Researcher: How does a small helical binder grip a surface where aromatic and aliphatic side chains lie among charged ones? It has to cover the greasy parts without stranding a charge away from water. The target is a GAF domain-containing protein from Alphaproteobacteria, possibly just one domain of it.

Target sequence: MIYDQLHAACAALGTRLFTVTVQDLTLDVARRAYTSHPMEYPVSGTKPLTRDGWYDHCITGQQTFVANTTPEFAKYFFDHALISSLGLGSCINIPLVENGAVLGTVNLLAEEHHFTPEKLAAYEALVAQHHTALAAEMAKG

The 64-residue starting minibinder: MKEKKKLTPEEQKEVDELDEIFLEFFEFERKKGYDPDNPGIQIIAKALIEYQRELGELYGLKEI

Backbone model:
């Protein structure tokens, strides 16, 4: 299963919490399709996407969202206290783009300041190396 | 598309109080050498997480 493989590779680089979100931009909904932490972040049914600065950057702009401190991600994520309580202080959301649209995001969380330029390049390379398999899996819904 | 719900001051206070409970509970337990696999601690943590999820659904708030 490609999500398990990507999770293991990201964990080897220091990722402490790993999820995958799959989305349908026609219906403007998303769901958590994979999680490393099923108690805190269970897989889910679809929920509406929120049109905010995160959406503008990550979904519309198709760029990796990076927050290396809690104040940075707390702007967009209501669950920031839970994240901090797990000892996590940084996150990135890497959009998987196919035919000009985001199919989903790979979401990585770690300790504060984990996502240096070198780590970002490594994580983005892992996602790119697995692009075809990720796109196929995300397209299943 | 679901638009973000505008919270009243009372609703925002409820959200802020939940945030404080999360931070105080886990910080207190961490300082005591808390075992995250302790069944009693897990019961309390699950209840707080479920309450947070319910508030997020009620108020249309985004999780990671």
């Amino acid at each position: 299963m490609i999500y398990d493989q990507l999770h293991a590779a990201c964990a080897a680089l220091g990722t402490r919490l790993f999820t995958v979100t799959v989305q349908d931009l026609t219906l403007d909904v998303a769901r958590r399709a994979y999680t490393s932490h099923p108690m805190e972040y269970p897989v889910s049914g679809t929920k509406p996407l929120t049109r905010d600065g995160w959406y503008d950057h990550c979904i519309t702009g198709q760029q990796t969202f990076v927050a290396n401190t809690t104040p940075e991600f707390a702007k967009y994520f209501f669950d920031h206290a839970l994240i901090s309580s797990l000892g996590l202080g940084s996150c990135i959301n890497i959009p998987l783009v196919e035919n000009g649209a985001v199919l989903g995001t790979v979401n990585l969380l770690a300790e504060e300041h984990h996502f240096t330029p070198e780590k970002l390049a490594a994580y983005e390379a892992l996602v790119a190396q697995h692009h075809t398999a990720l796109a196929a899996e995300m397209a299943k819904g | 598309m679901k638009e973000k719900k505008k919270l009243t001051p009372e609703e925002q206070k409820e959200v802020d109080e939940l945030d404080e409970i999360f931070l105080e509970f886990f910080e207190f337990e961490r300082k005591k050498g808390y075992d995250p696999d302790n069944p009693g601690i897990q019961i309390i943590a699950k209840a707080l997480i479920e309450y947070q999820r319910e508030l997020g659904e009620l108020y249309g708030l985004k999780e990671i």

Modeller: Every structure and binding effect here is a computed prediction, with no experimental measurement behind it. The starting binder lays two helices and its C-terminal tail around the target's F77 to S85 stretch. Each candidate is compared with the template, the best design so far.

Researcher: What happens with F26M and L61M in the binder?

Modeller: The pair is predicted to be neutral, so the template stays. In the first helix, M26 touches the target's S85 as phenylalanine did, and in the tail, M61 replaces leucine against the target's F78. Methionine seems an adequate hydrophobic substitute at both.

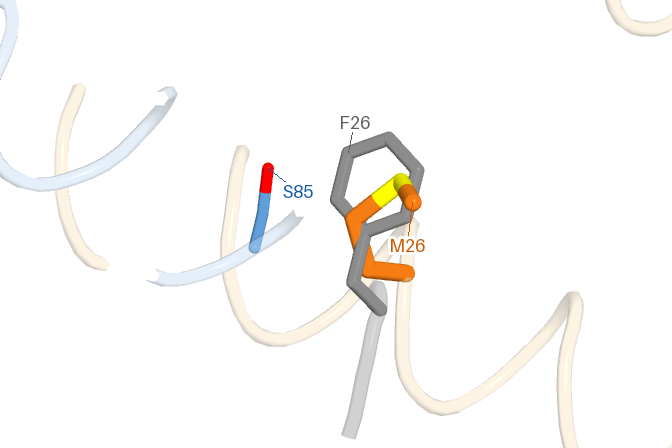
F26M beside the target's S85, with the old side chain in gray, the new one in orange and target residues in blue. Throughout, dashed lines are the polar contacts of just the one model drawn; some don't hold up in repeat predictions, and the text doesn't count them.

Researcher: What about F22I, in the first helix?

Modeller: It is predicted to improve binding and becomes the template. Phenylalanine touched the target's A81 and L82. Isoleucine keeps L82 while the binder's L23 takes over A81, although the binder's V15 loses the target's F78. A smaller hydrophobic group may let the helix settle more comfortably.

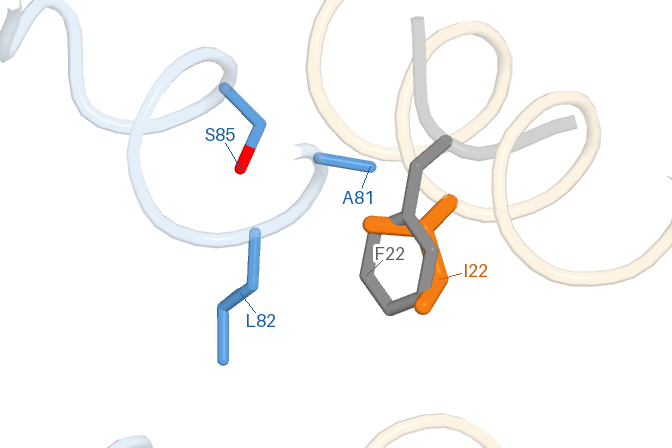
F22I with the target's A81, L82 and S85.

Researcher: And M1S with K4M, at the N-terminus?

Modeller: Computed binding goes up, and both swaps are carried forward. M1 had no consistent partner, whereas S1 hydrogen-bonds to the target's Y76. K4 touched the target's K75 and bonded to its A74 backbone. M4 forms a backbone hydrogen bond with K75 and also lies against the target's Y76, F77 and F78. An uncharged chain plausibly suits those rings, and the binder's K2 gains a bond to the target's R51 backbone, but the swaps share the credit.

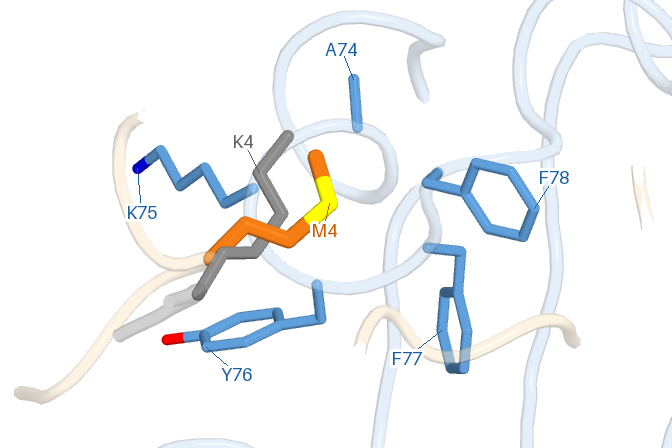
K4M with the target's A74, K75, Y76, F77 and F78.

Researcher: How do K62W and E63F fare in the tail?

Modeller: They are predicted to diminish binding sharply. K62 formed a salt bridge with the target's D52, and E63 formed one with its R32. Both bridges vanish. Tryptophan reaches the target's A30, P48 and W54, among others, and phenylalanine meets its K47, but the added surface apparently cannot compensate for the lost charge pairs.

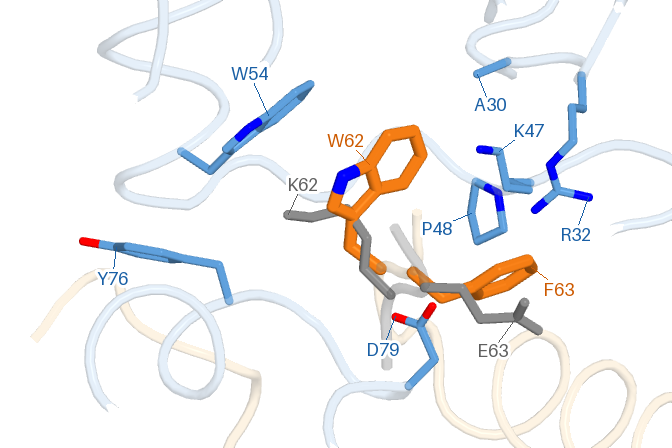
K62W and E63F among target residues including R32, K47, W54 and D79.

Researcher: Suppose the binder takes M4K and K32R.

Modeller: That candidate ranks worse. The restored lysine only grazes the target's K75, giving up methionine's backbone bond and aromatic contacts, and the binder's S1 and K2 lose hydrogen bonds too. Binder position 32, in the first helix, has no lasting contact with either side chain, so the loss probably comes from position 4.

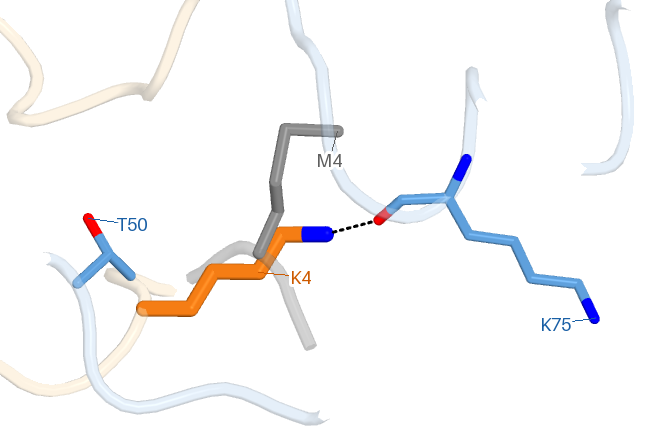
M4K near the target's T50 and K75, with the old binder laid onto the new pose.

Researcher: What do K2R and I22E do together?

Modeller: Computed binding goes down. R2 keeps lysine's contacts with the target's R51, D52 and G53 and adds a salt bridge to its D56. E22 stays against the target's L82 and bonds to its backbone. Placing a carboxylate beside that leucine may cost more in lost hydration than the new bonds repay, though the swaps are not separated.

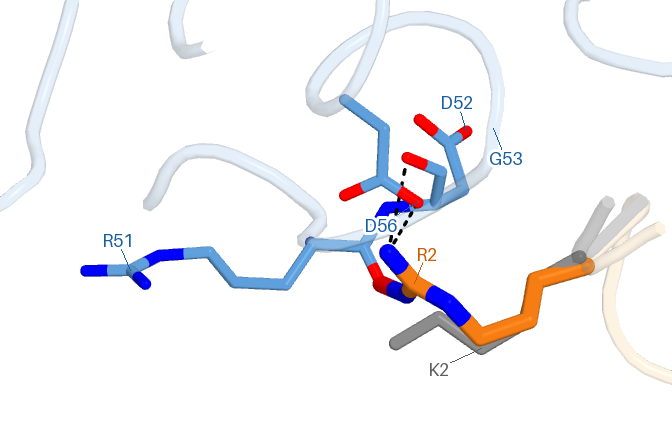
K2R with the target's R51, D52, G53 and D56.

Researcher: What about I49Y and L61F?

Modeller: The pair is predicted to impair binding severely. In the second helix, I49 rested against the target's M39, E40 and L82. Tyrosine leaves them, touching the target's P42 and hydrogen-bonding to its R32. F61 still meets the target's F78, while the binder's N-terminus loses contacts. The ring at position 49 may be too bulky for isoleucine's niche.

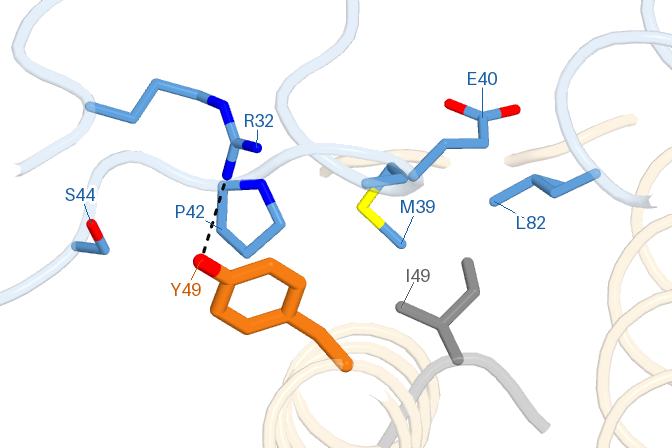
I49Y with target residues including R32, M39, E40, P42 and L82.

Researcher: And D19F with Q52L, one in each helix?

Modeller: This candidate ranks far worse. D19 touched the target's A81, and phenylalanine extends to its F78 and D79 as well. Q52 touched both F78 and D79, but leucine keeps only F78. The binder's I22 also loses the target's L82, suggesting that the new ring disturbs how the helices sit.

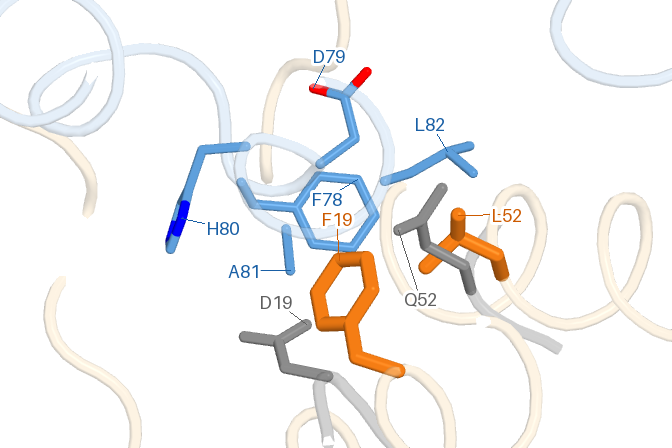
D19F and Q52L with the target's F78, D79, H80, A81 and L82.

Researcher: What does Q52L do alone?

Modeller: It is predicted to be neutral, leaving the template in place. Leucine retains glutamine's contacts with the target's F78 and D79 and adds its L82, while the binder's S1 loses its hydrogen bond. The previous drop therefore seems to stem from D19F or from the combination.

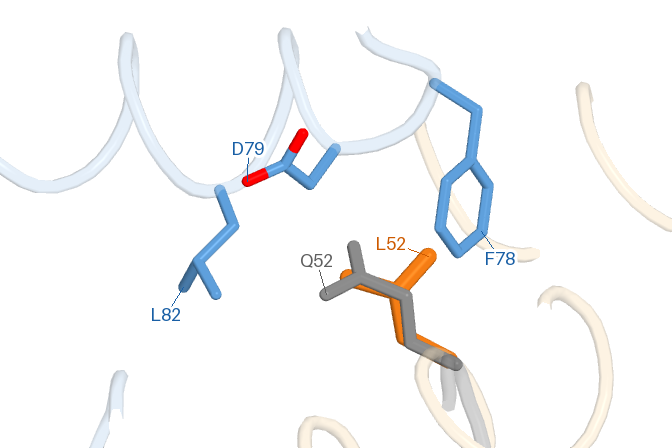
Q52L with the target's F78, D79 and L82.

Researcher: How about K46M with K62R?

Modeller: Together they are predicted to be deleterious. In the second helix, K46 leaned on the target's M39, which methionine scarcely reaches. R62 preserves the salt bridge to the target's D52 and the backbone bond with its F78, but trades a hydrogen bond to the target's Y76 backbone for one to T50 and now touches W54. Either swap could be responsible.

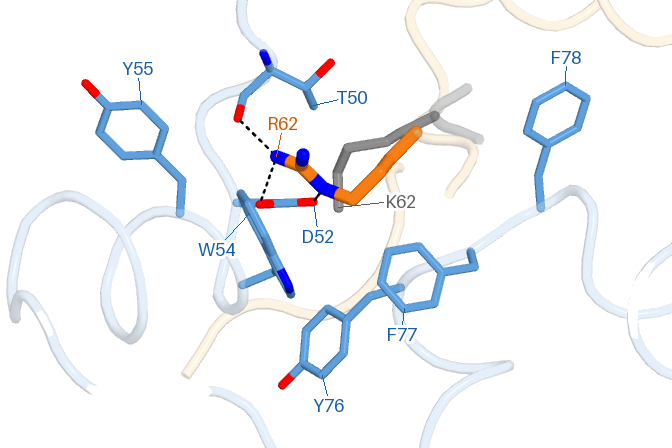
K62R with target residues including T50, D52, W54 and Y76.

Researcher: What comes of E3T and A45L?

Modeller: They are predicted to boost binding, and both join the template. Near the N-terminus, T3 touches the target's K75 as glutamate did. In the second helix, alanine reached only the target's M39, while leucine covers E40 too. The binder's F26 also gains the target's L86. Fuller hydrophobic coverage is a plausible explanation, but neither swap is isolated.

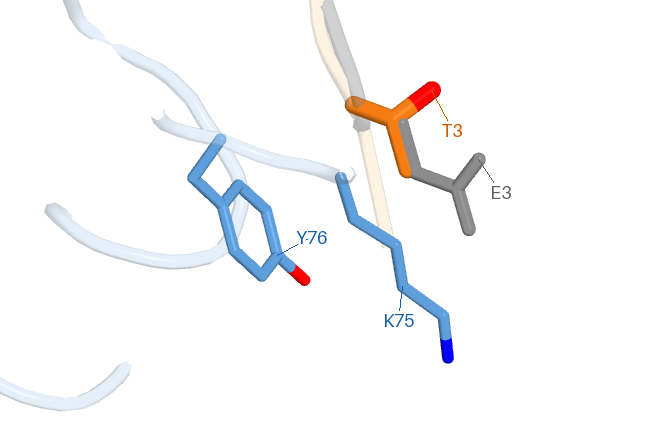
E3T beside the target's K75 and Y76.

Researcher: And Q52V combined with K62R?

Modeller: Computed binding goes down steeply. The shorter valine keeps the target's F78 but loses its D79. Arginine again pairs with the target's D52 and reaches its W54, this time leaving Y76. The binder's E63 gains salt bridges to the target's R32 and K47, yet these do not rescue the candidate.

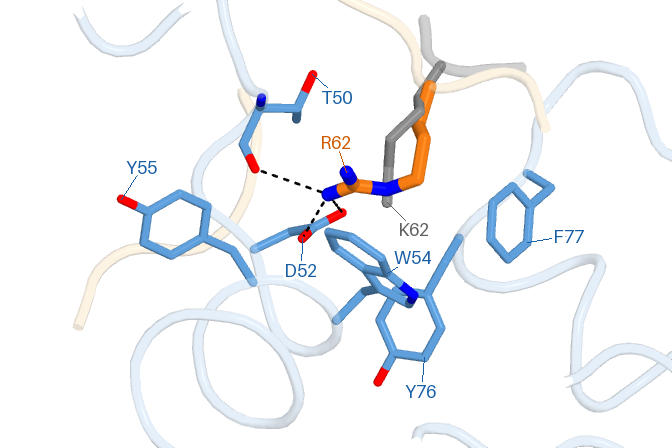
K62R with the target's T50, D52, W54, Y55, Y76 and F77.

Researcher: What if the binder's charge is reversed by D19R?

Modeller: Computed binding is essentially unchanged, and the swap is not kept. Arginine retains aspartate's contact with the target's A81 and adds hydrogen bonds to its H80 and F78 backbone. Those bonds may merely replace ones to water. The position appears to accept either charge.

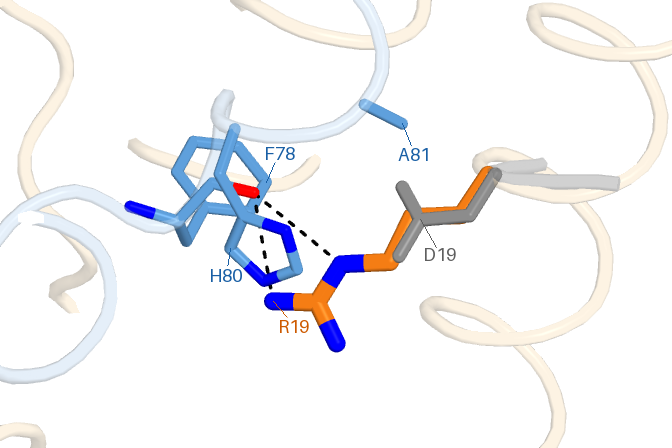
D19R with the target's F78, H80 and A81.

Researcher: How does L61I go with K62R?

Modeller: It ranks much worse. Isoleucine touches the target's F78 as leucine did, and arginine keeps the D52 bridge while adding the target's W54 and a bond to its T50 backbone. These contacts do not explain the drop. Every candidate with R62 has fallen behind, which hints that its broad tip fits poorly, but it always comes with another swap.

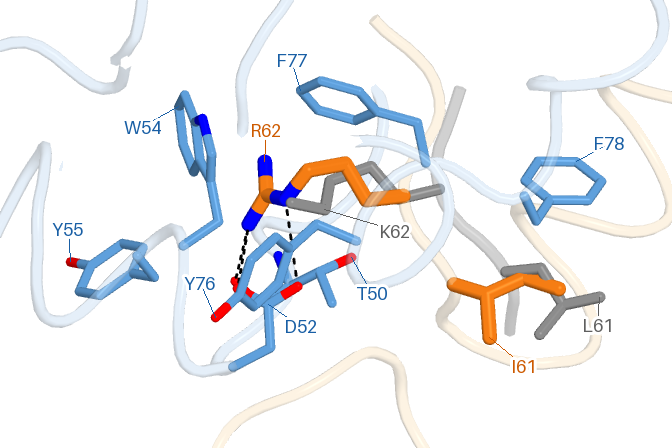
K62R and L61I with target residues including D52, W54, F77 and F78.

Researcher: What about M4H and I49L?

Modeller: They are predicted to impair binding. Histidine abandons methionine's contacts with the target's K75, Y76 and F78 and only brushes its R51, as the binder's N-terminus shifts toward the target's D28 and L49. The binder's new leucine keeps isoleucine's contacts with the target's E40 and L82. Position 4 is the likelier cause, perhaps because a polar ring cannot settle where methionine does.

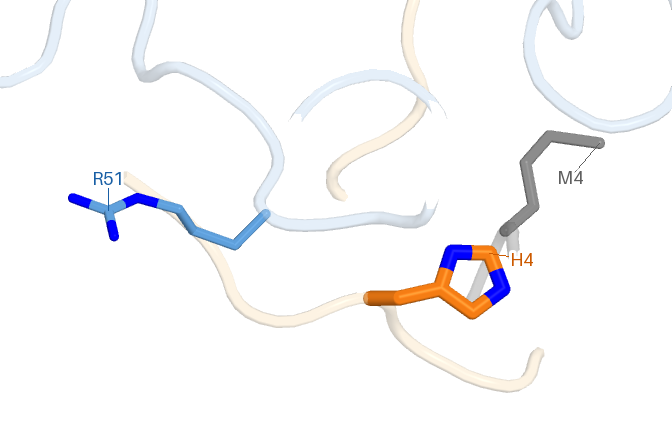
M4H near the target's R51, with the old binder laid onto the new pose.

Researcher: And Q52M by itself?

Modeller: It is predicted to diminish binding. Methionine keeps glutamine's contacts with the target's F78 and D79 and adds L82, just as the neutral leucine did, so these contacts cannot explain the difference. Elsewhere, the binder's L45 loses the target's E40, and the binder's R53 approaches the like-charged target R32, either of which may contribute.

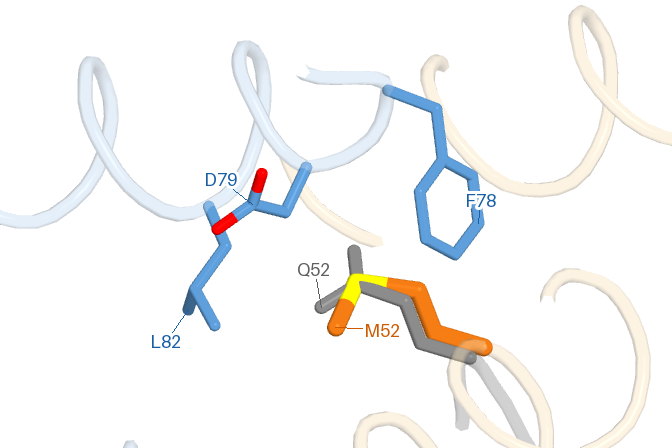
Q52M with the target's F78, D79 and L82.

Researcher: What does E63F do alone?

Modeller: It is predicted to be deleterious. Phenylalanine touches the target's F78 and D79 as glutamate did, and removes a negative charge from beside D79. However, glutamate pairs with the target's R32 in some models, which a ring cannot do, and the binder's M4 loses the target's Y76. Those costs may outweigh the relief from repulsion.

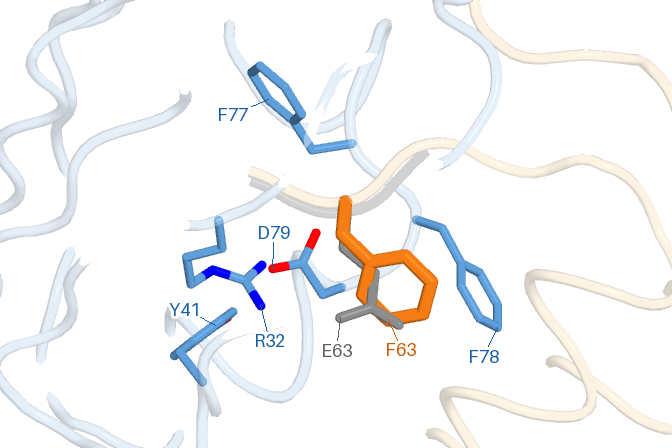
E63F with the target's R32, Y41, F77, F78 and D79.

Researcher: Which design is best overall?

Modeller: The one carrying F22I, M1S, K4M, E3T and A45L. It ranks far better than the start, and its interface is predicted with confidence.

Its sequence: SKTMKKLTPEEQKEVDELDEIILEFFEFERKKGYDPDNPGIQIILKALIEYQRELGELYGLKEI

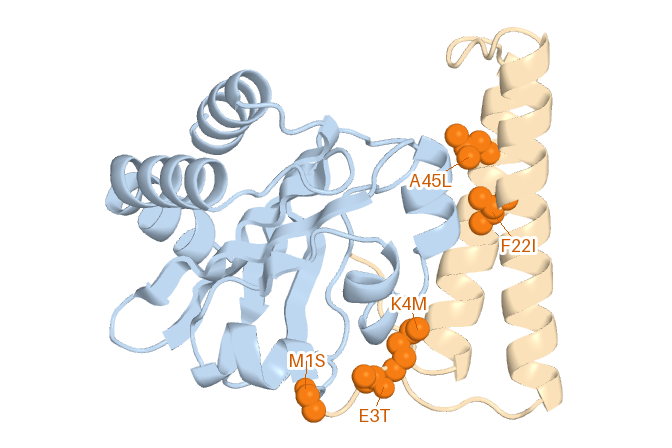
The final complex, with the target in pale blue, the binder in pale orange and side chains that differ from the start as orange spheres.

Researcher: So what does this target want from a binder?

Modeller: The predictions favor hydrophobic side chains of moderate size: methionine at binder position 4 against the target's K75, Y76 and F78, isoleucine at 22 against its L82, and leucine at 45 and isoleucine at 49 along its M39, E40 and L82. In the tail, they favor keeping L61 on the target's F78, K62 paired with its D52, and glutamate at 63. The binder's I64, never swapped, sits against the target's Y41, F77, I83 and L109 and makes backbone bonds to its R32 and D79. Binder position 19 tolerates either charge, and 52 accepts glutamine or leucine.

The predictions disfavor methionine at binder position 52 and phenylalanine at 63. With less certainty, since these swaps come in pairs, they also argue against lysine or histidine at 4, glutamate at 22, valine at 52, arginine at 62, and aromatic rings at 19, 49 or 62.